# Editing a nanobody against Listeria Lin2345

Target, the Listeria protein Lin2345: MSDYYLTKKRWQAISTNDRTADGTFFYGVKTTKIFCFPSCKSRLPKKENIVIFHSKEEATSHGFRPCKRCKSGGKSLPDTEWVGNIKAYIEENFAKPLTLQIIADDCHGSPYHLHRTFKRITDITPITYLDNIRIDYAKNQLQNTTLSIELIGKMSGFPNSSHFSTTFKRHTALSPNQFRKEQK

Starting nanobody, numbered sequentially along the chain: QVQLVESGGGLVQAGGSLRLSCAASGLLPFSYANGWFRQAPGKEREFVAAIIQGGITVYADSVKGRFTISRDNSKNTQYLQMNSLKPEDTAVYYCAAWGRRGAISVSSVKYWGQGTQVTVSS

A model of the two together, with the target as the first chain:
């Protein structure tokens, strides 16, 4: 029923910013989880990272968020919806080396505006939100697997075991090893 | 309507190699982790390999260095290259997908394939 694949005609529409194709399909960028009109002026993604949606509702149901530049979800997003997109981006990419700059670039905003808006709405910084997601993920792995502490830290996106242990203990009052033992 | 279809299983001599494929029909949510579990006769289904968020590959200790997981996003297909196979690798191999926040465990899996048999003879 649904055709999710990038055809030659769809690629031509995307690569030439063909406004006449707007409304006939949307494209999603797998790496950022943003969906766009074919005419979007954003950086052209690699073909392998494109998925096709036939409606914004279909894109949303698969976890993609509208592009703030081309407004693929309609008119300008309220700040609360934009913050929702930033949260989703962080949740989808927490294992990668993320900086405020990277988050802002991929969420189509400036670092300063993103930081201010995110903190105003959520009462925490984007980086604190990232740490919370990483620690919750690590807790789940510690409780439900026998994977090594070192591997779980890496899977959670921490650059090294020391940073993982320090951050984990700060959030939970226990080292990762102590946390796992307390779970029996 | 996501379906996962494995292929590439079979009979192979110890020391040999096989490559398993898993094609997803329909749109597999891109925030899902993807991987392989296996089940030997009379044993519980166990983790083998995964590609998790950020492109990080994870392997069970018993297969590390011998198995390699990869994914071709343009074909919506993941692969498990199995080298230096041992009789203890004999099992039904299941392709799996689960949420990025889920633990690497059977209970976290949202979509299973039907399985493909791998038999390693001595």
């Amino acid at each position: 029923m649904s055709d999710y694949y990038l055809t030659k005609k769809r690629w031509q529409a995307i690569s030439t910013n063909d406004r006449t194709a707007d409304g006939t399909f949307f494209y999603g960028v797998k790496t950022t989880k943003i969906f766009c009109f074919p005419s979007c002026k954003s950086r052209l993604p690699k073909k392998e990272n494109i998925v096709i949606f036939h409606s914004k509702e279909e894109a949303t149901s698969h976890g993609f968020r509208p592009c703030k530049r081309c407004k693929s979800g309609g008119k300008s997003l309220p700040d609360t919806e934009w913050v929702g997109n930033i949260k989703a981006y962080i949740e989808e990419n927490f294992a990668k080396p993320l900086t405020l700059q990277i988050i802002a670039d991929d969420c189509h905003g400036s670092p300063y505006h993103l930081h201010r808006t995110f903190k105003r709405i959520t009462d925490i910084t984007p980086i604190t939100y990232l740490d919370n997601i990483r620690i919750d993920y690590a807790k789940n792995q510690l409780q439900n697997t026998t994977l090594s502490i070192e591997l779980i830290g890496k899977m959670s996106g921490f650059p090294n075991s020391s940073h993982f242990s320090t951050t984990f203990k700060r959030h939970t009052a226990l080292s990762p090893n102590q946390f796992r033992k307390e779970q029996k | 309507q996501v379906q996962l279809v494995e292929s590439g299983g079979g009979l192979v001599q110890a020391g040999g190699s096989l490559r398993l494929s898993c094609a997803a029909s329909g749109l597999l949510p891109f925030s899902y982790a993807n991987g392989w579990f296996r089940q030997a006769p009379g044993k519980e289904r166990e983790f083998v390999a995964a590609i998790i968020q950020g492109g990080i590959t994870v392997y069970a200790d018993s297969v590390k260095g011998r198995f390699t997981i990869s994914r071709d996003n343009s074909k919506n297909t993941q692969y498990l290259q199995m080298n230096s196979l041992k009789p203890e690798d004999t099992a039904v191999y299941y392709c799996a997908a689960w949420g990025r926040r889920g633990a690497i465990s059977v209970s976290s899996v949202k979509y299973w394939g039907q399985g493909t048999q791998v038999t390693v003879s001595s």

All structures and binding effects described here were computed, and none was measured.

## 1. Glutamine 53 to proline, isoleucine 104 to leucine

Against the starting nanobody, the first template, the predicted outcome of changing glutamine 53 to proline and isoleucine 104 to leucine was a wash. In CDR2, proline gave up packing against target Glu92 and Phe94. In CDR3, leucine kept the backbone hydrogen bond to target Gln141 and the contact with Met155, and also reached Leu147. Losses and gains may have cancelled, and the template stayed.

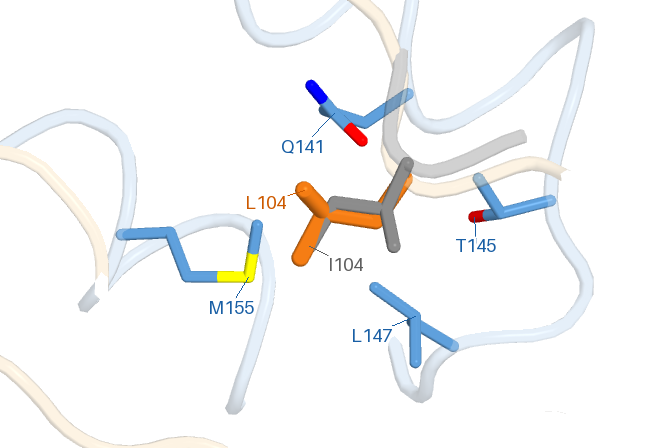
Isoleucine 104 (gray) to leucine (orange), with target Gln141, Leu147 and Met155 in blue. Each close-up shows one of several predicted models, with close polar atoms joined by dashes; the text follows the consensus of the predictions, so the two can differ.

## 2. Glycine 54 to alanine, isoleucine 56 to methionine

According to the model, changing glycine 54 to alanine and isoleucine 56 to methionine likely enhanced binding. Glycine had only grazed target Lys96, whereas alanine rested against Ala95. Methionine, like isoleucine, lay against target Lys154 and Met155. Nearby, binder Gln53 gained hydrogen bonds to target Tyr137 and the Met155 backbone, suggesting a better seated CDR2. Neither edit could be credited alone, and both entered the new template.

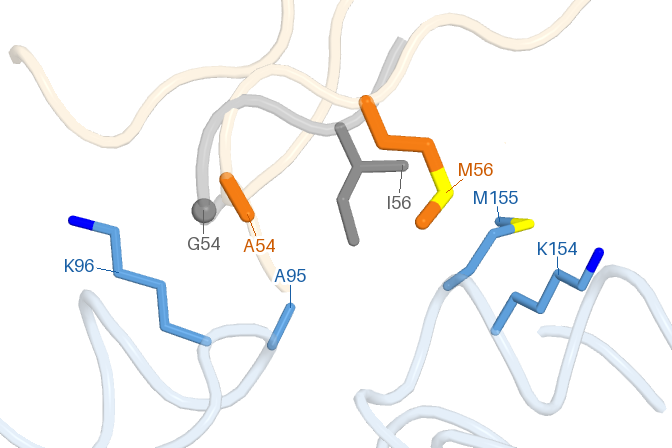
Glycine 54 to alanine and isoleucine 56 to methionine, with target Ala95, Lys96, Lys154 and Met155.

## 3. Glutamine 53 to tyrosine

The variant changing glutamine 53 to tyrosine was a weaker predicted binder than the template. Glutamine had made its two hydrogen bonds while lying against target Phe94, Ala95 and Tyr137. Tyrosine kept only the Ala95 contact, perhaps because its rigid ring fitted the space poorly.

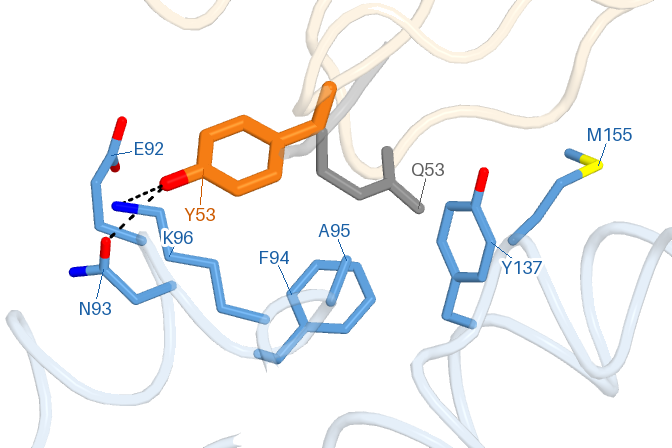
Glutamine 53 to tyrosine, with target Phe94, Ala95, Tyr137 and Met155.

## 4. Methionine 56 to glutamate, alanine 103 to asparagine

The computed effect on affinity of changing methionine 56 to glutamate and alanine 103 to asparagine was severely detrimental. The variant could not be placed reliably, so its contacts were unknown. A charge beside target Met155 may have been costly, as may a larger residue where alanine had met target Asn140 and Asn144.

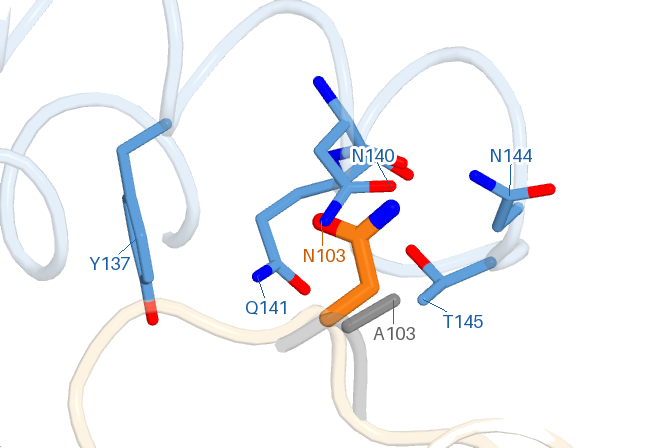
Alanine 103 to asparagine, laid onto the template's pose, with target Asn140, Gln141 and Asn144.

## 5. Alanine 103 to tyrosine

With alanine 103 changed to tyrosine, the nanobody was predicted to bind far more loosely. The ring touched target Tyr137 and Asn140, but binder Arg100, Arg101 and Gly102 lost their hydrogen bonds to target Glu92, Asn140 and Gln141, respectively. The Gly102 backbone bonded to target Tyr137 instead. The added bulk probably pushed CDR3 out of register with the target helix.

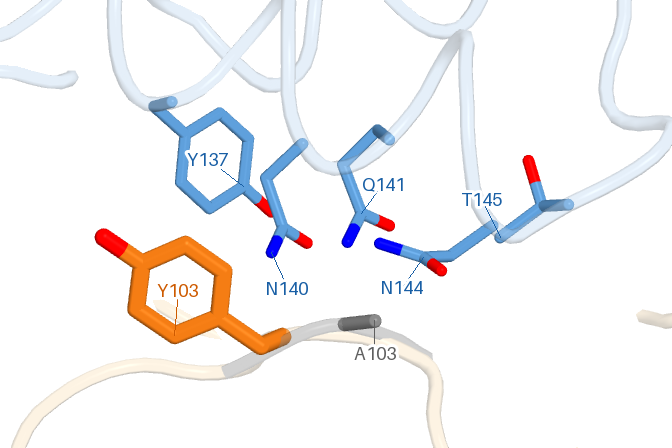
Alanine 103 to tyrosine, with target Tyr137, Asn140, Gln141 and Asn144.

## 6. Glutamine 53 to proline

The calculations indicated that changing glutamine 53 to proline was about neutral toward complex formation. Proline made no lasting contact, and binder Arg100 lost its hydrogen bond to the target Glu92 backbone. Glutamine's contacts therefore seemed dispensable, or proline repaid their loss by stiffening the loop. The template kept glutamine.

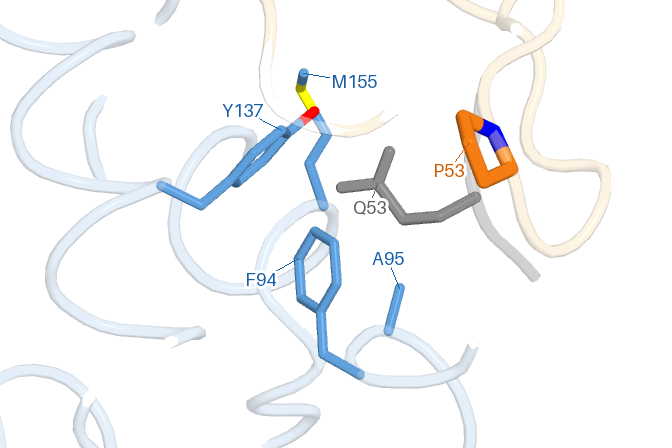
Glutamine 53 to proline, with target Phe94, Ala95, Tyr137 and Met155.

## 7. Glutamine 53 to tryptophan, methionine 56 to isoleucine

Relative to the template, changing glutamine 53 to tryptophan and methionine 56 to isoleucine gave a loss in predicted binding. Tryptophan touched only target Phe94 and made neither of glutamine's hydrogen bonds, while isoleucine retained target Lys154 and Met155. The earlier tyrosine result cast suspicion on the large ring, although the reversion at 56 may have contributed.

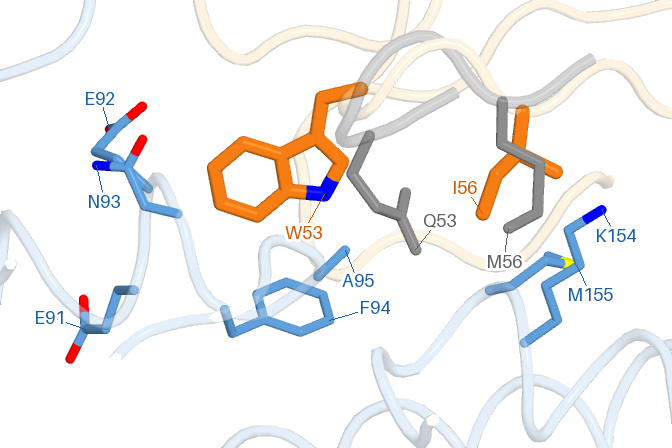
Glutamine 53 to tryptophan and methionine 56 to isoleucine, with target Phe94, Lys154 and Met155.

## 8. Arginine 101 to proline

By the model's account, changing arginine 101 to proline likely diminished binding greatly. Arginine's backbone had hydrogen-bonded to target Asn140, and no trustworthy arrangement emerged for the variant. Proline lacks an amide hydrogen and restricts backbone angles, so it plausibly disrupted this stretch of CDR3.

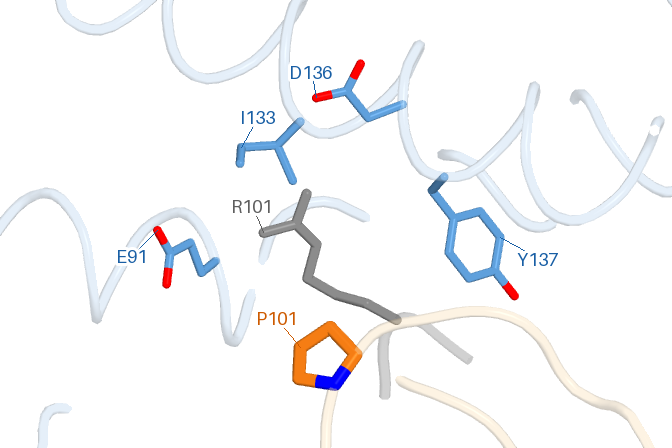
Arginine 101 to proline, laid onto the template's pose, with target Ile133, Asp136 and Tyr137.

## 9. Phenylalanine 30 to asparagine, alanine 54 to arginine

Changing phenylalanine 30 to asparagine and alanine 54 to arginine produced a weaker modelled binder than the template. In CDR1, asparagine lost the ring's contact with target Lys30. Arginine kept target Ala95 and reached Lys96, bringing two positive charges close together. Either edit could have been responsible.

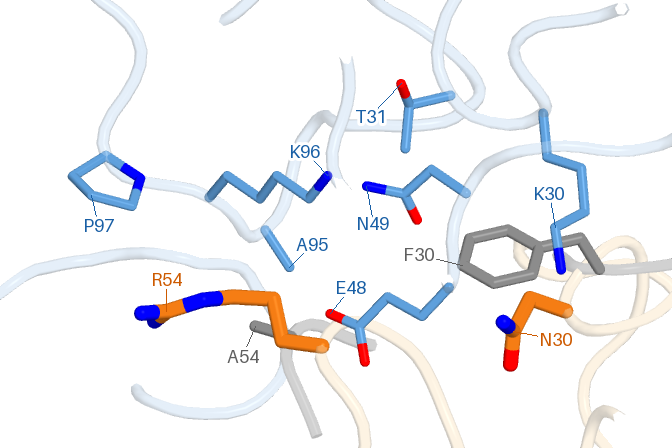
Phenylalanine 30 to asparagine and alanine 54 to arginine, with target Lys30, Ala95 and Lys96.

## 10. Glutamine 53 to glutamate

The expected effect of changing glutamine 53 to glutamate was detrimental to affinity. Of the residue's contacts, only target Ala95 survived. Glutamate has nearly glutamine's shape but cannot donate side-chain hydrogen bonds. Since proline had shed those bonds harmlessly, the likelier cost was an unpartnered charge at the interface.

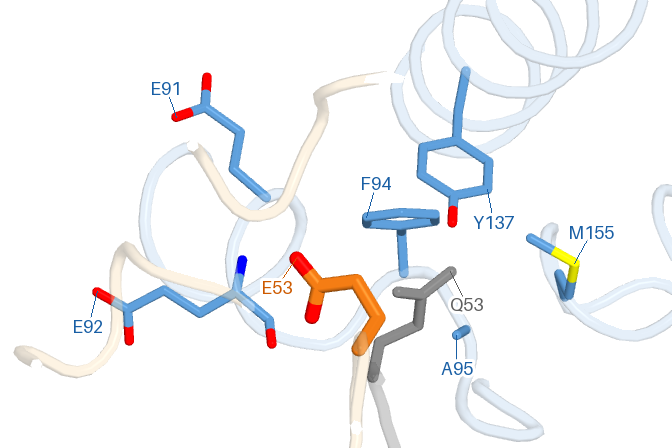
Glutamine 53 to glutamate, with target Glu91, Glu92, Ala95 and Tyr137.

## 11. Isoleucine 52 to leucine

With isoleucine 52 changed to leucine, the nanobody was predicted to bind about as tightly as before. Both isomers leaned on target Met155, which apparently accepted either shape. Among other shifts, binder Arg100 gained a hydrogen bond to the target Glu91 backbone, and binder Gln53 lost its bond to target Tyr137. The edit was not kept.

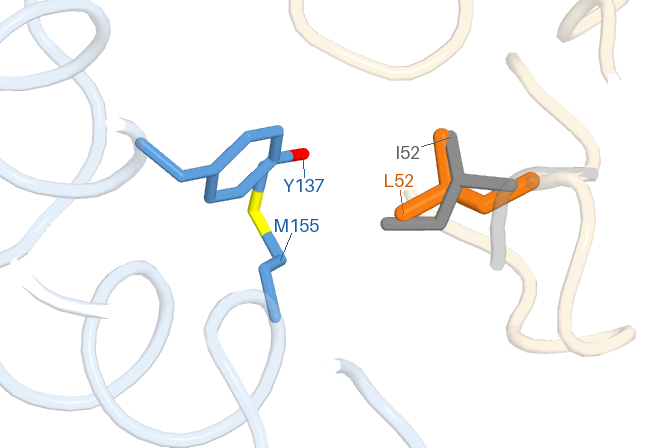
Isoleucine 52 to leucine, with target Tyr137 and Met155.

## 12. Alanine 103 to proline, isoleucine 104 to leucine

In the calculations, changing alanine 103 to proline and isoleucine 104 to leucine disfavored complex formation. Proline still met target Asn140 and Asn144, and leucine added Leu147, but binder Arg101 lost its backbone hydrogen bond to target Asn140. Proline may have distorted the loop, though this variant did not isolate its effect.

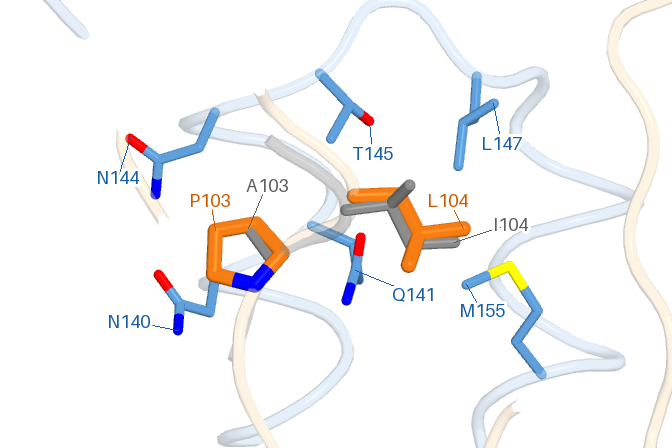
Alanine 103 to proline and isoleucine 104 to leucine, with target Asn140, Asn144 and Leu147.

## 13. Glycine 102 to alanine, isoleucine 104 to leucine

Changing glycine 102 to alanine and isoleucine 104 to leucine came out about even with the template in predicted binding. Both positions kept their backbone hydrogen bonds to target Gln141, and leucine again reached Leu147. Binder Gln53 traded its two hydrogen bonds for one to the target Glu92 backbone. The extra packing brought no evident net benefit, and neither edit was retained.

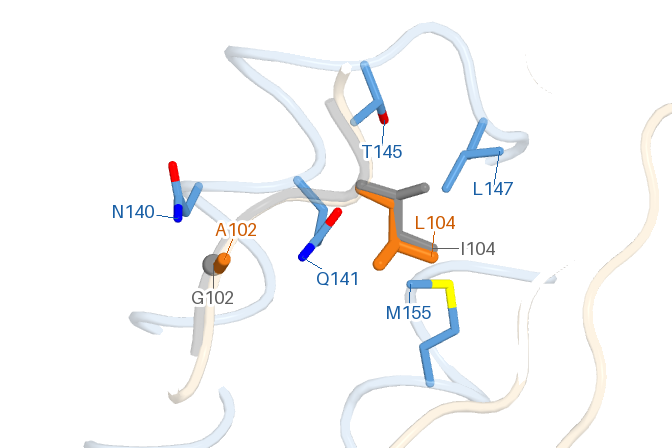
Glycine 102 to alanine and isoleucine 104 to leucine, with target Gln141, Leu147 and Met155.

## 14. Serine 108 to glutamine

The model suggested that changing serine 108 to glutamine likely enhanced binding. Serine had made no persistent contact, whereas glutamine hydrogen-bonded to target Asn140, and binder Ala103 gained packing against target Gln141. The longer side chain presumably bridged a gap, giving CDR3 another hold on the helix. This variant became the template.

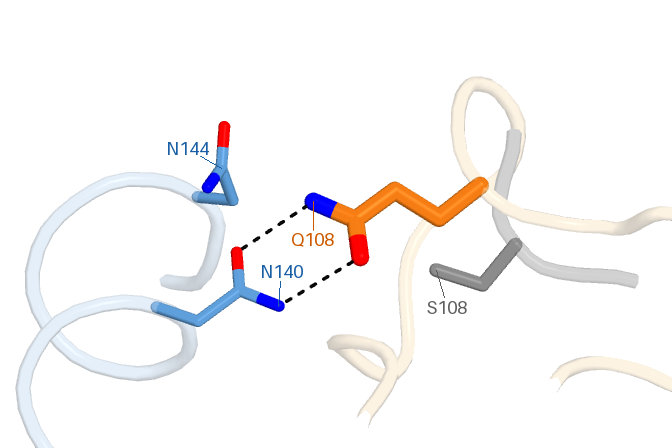
Serine 108 to glutamine, with target Asn140 and Asn144.

## 15. Glycine 102 to alanine

The variant changing glycine 102 to alanine was comparable to the new template in predicted affinity. The backbone hydrogen bond to target Gln141 persisted, and the methyl group found no new partner. It appeared to be merely tolerated, and glycine stayed.

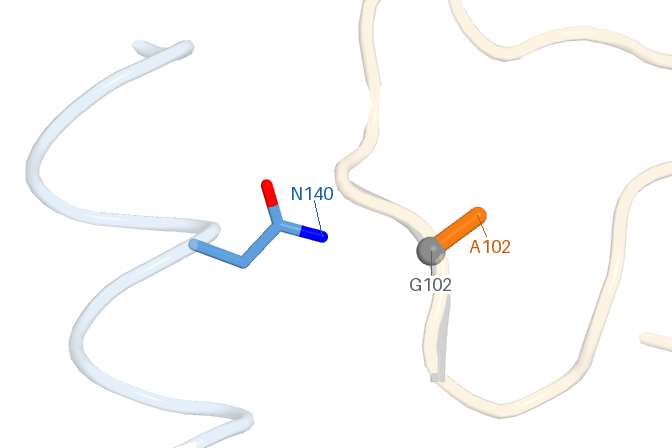
Glycine 102 to alanine, with target Asn140.

## 16. Arginine 100 to histidine, alanine 103 to leucine

Changing arginine 100 to histidine and alanine 103 to leucine was strongly detrimental to computed affinity. Arginine had lain against target Glu92, and alanine against target Asn140 and Gln141, but the variant's placement was too uncertain to read. Crowding at 103 would fit the tyrosine result there, although histidine may have shared the blame.

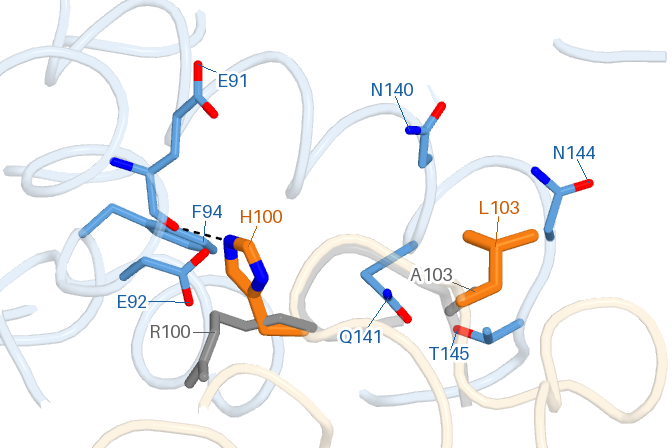
Arginine 100 to histidine and alanine 103 to leucine, with target Glu92, Asn140 and Gln141.

## 17. Glutamine 53 to arginine, arginine 100 to leucine

With glutamine 53 changed to arginine and arginine 100 to leucine, the nanobody was expected to bind more loosely. The new arginine kept target Phe94 and hydrogen-bonded to the Glu91 backbone, but lost Ala95, Tyr137 and Met155. Leucine left target Glu92 and only brushed Tyr137. Bulk at 53, or the removal of a positive charge beside an acidic residue, could have explained the decline.

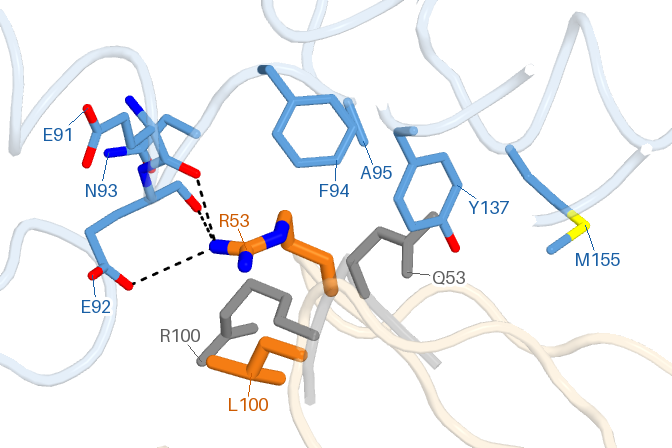
Glutamine 53 to arginine and arginine 100 to leucine, with target Glu91, Glu92, Phe94 and Tyr137.

## 18. Glutamine 108 to asparagine

The calculations indicated that changing glutamine 108 to asparagine strongly disfavored complex formation. One methylene shorter, the amide apparently could not reach target Asn140 and held no other contact, although binder Ala103 regained target Asn144. The contacts did not fully explain so large a loss, since serine had also lacked that bond.

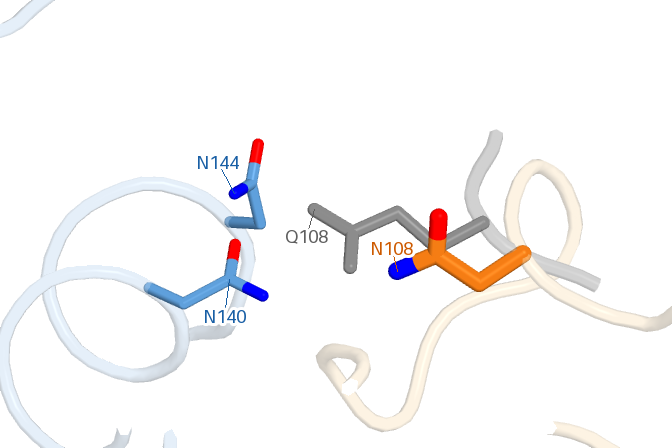
Glutamine 108 to asparagine, with target Asn140 and Asn144.

## The final design and what the target wants

The best design was variant 14: QVQLVESGGGLVQAGGSLRLSCAASGLLPFSYANGWFRQAPGKEREFVAAIIQAGMTVYADSVKGRFTISRDNSKNTQYLQMNSLKPEDTAVYYCAAWGRRGAISVSQVKYWGQGTQVTVSS

It carried glycine 54 to alanine, isoleucine 56 to methionine and serine 108 to glutamine. Its predicted binding was far better than the starting nanobody's, with moderate confidence in the modelled interface.

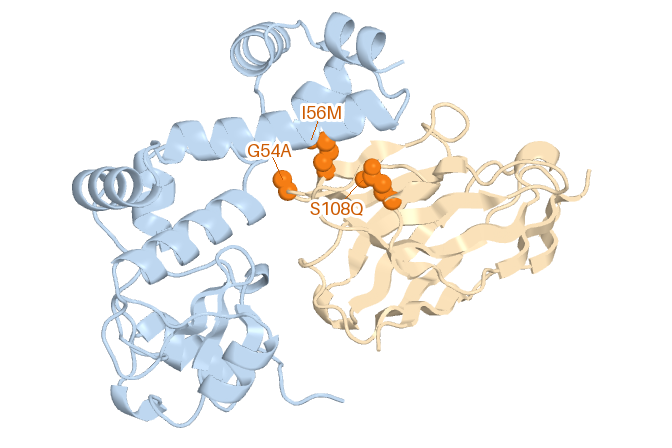
The final complex, with the target pale blue, the binder pale orange and side chains that differ from the start as orange spheres.

The predictions favored a binder whose CDR3 backbone at 101, 102 and 104 hydrogen-bonded to target Asn140 and Gln141. That arrangement went with a small alanine at binder position 103, an aliphatic residue at 104 and a glutamine at 108, long enough to reach target Asn140. Binder Arg100 sat against target Glu92.

In CDR2, they favored hydrophobic side chains at 52, 56 and 58 around target Met155, with alanine at 54 and methionine at 56 supported as a pair. Binder position 53 accepted glutamine or proline. The predictions argued against aromatic or charged residues at 53, a shorter side chain at 108, proline at 101 and anything bulkier than alanine at 103.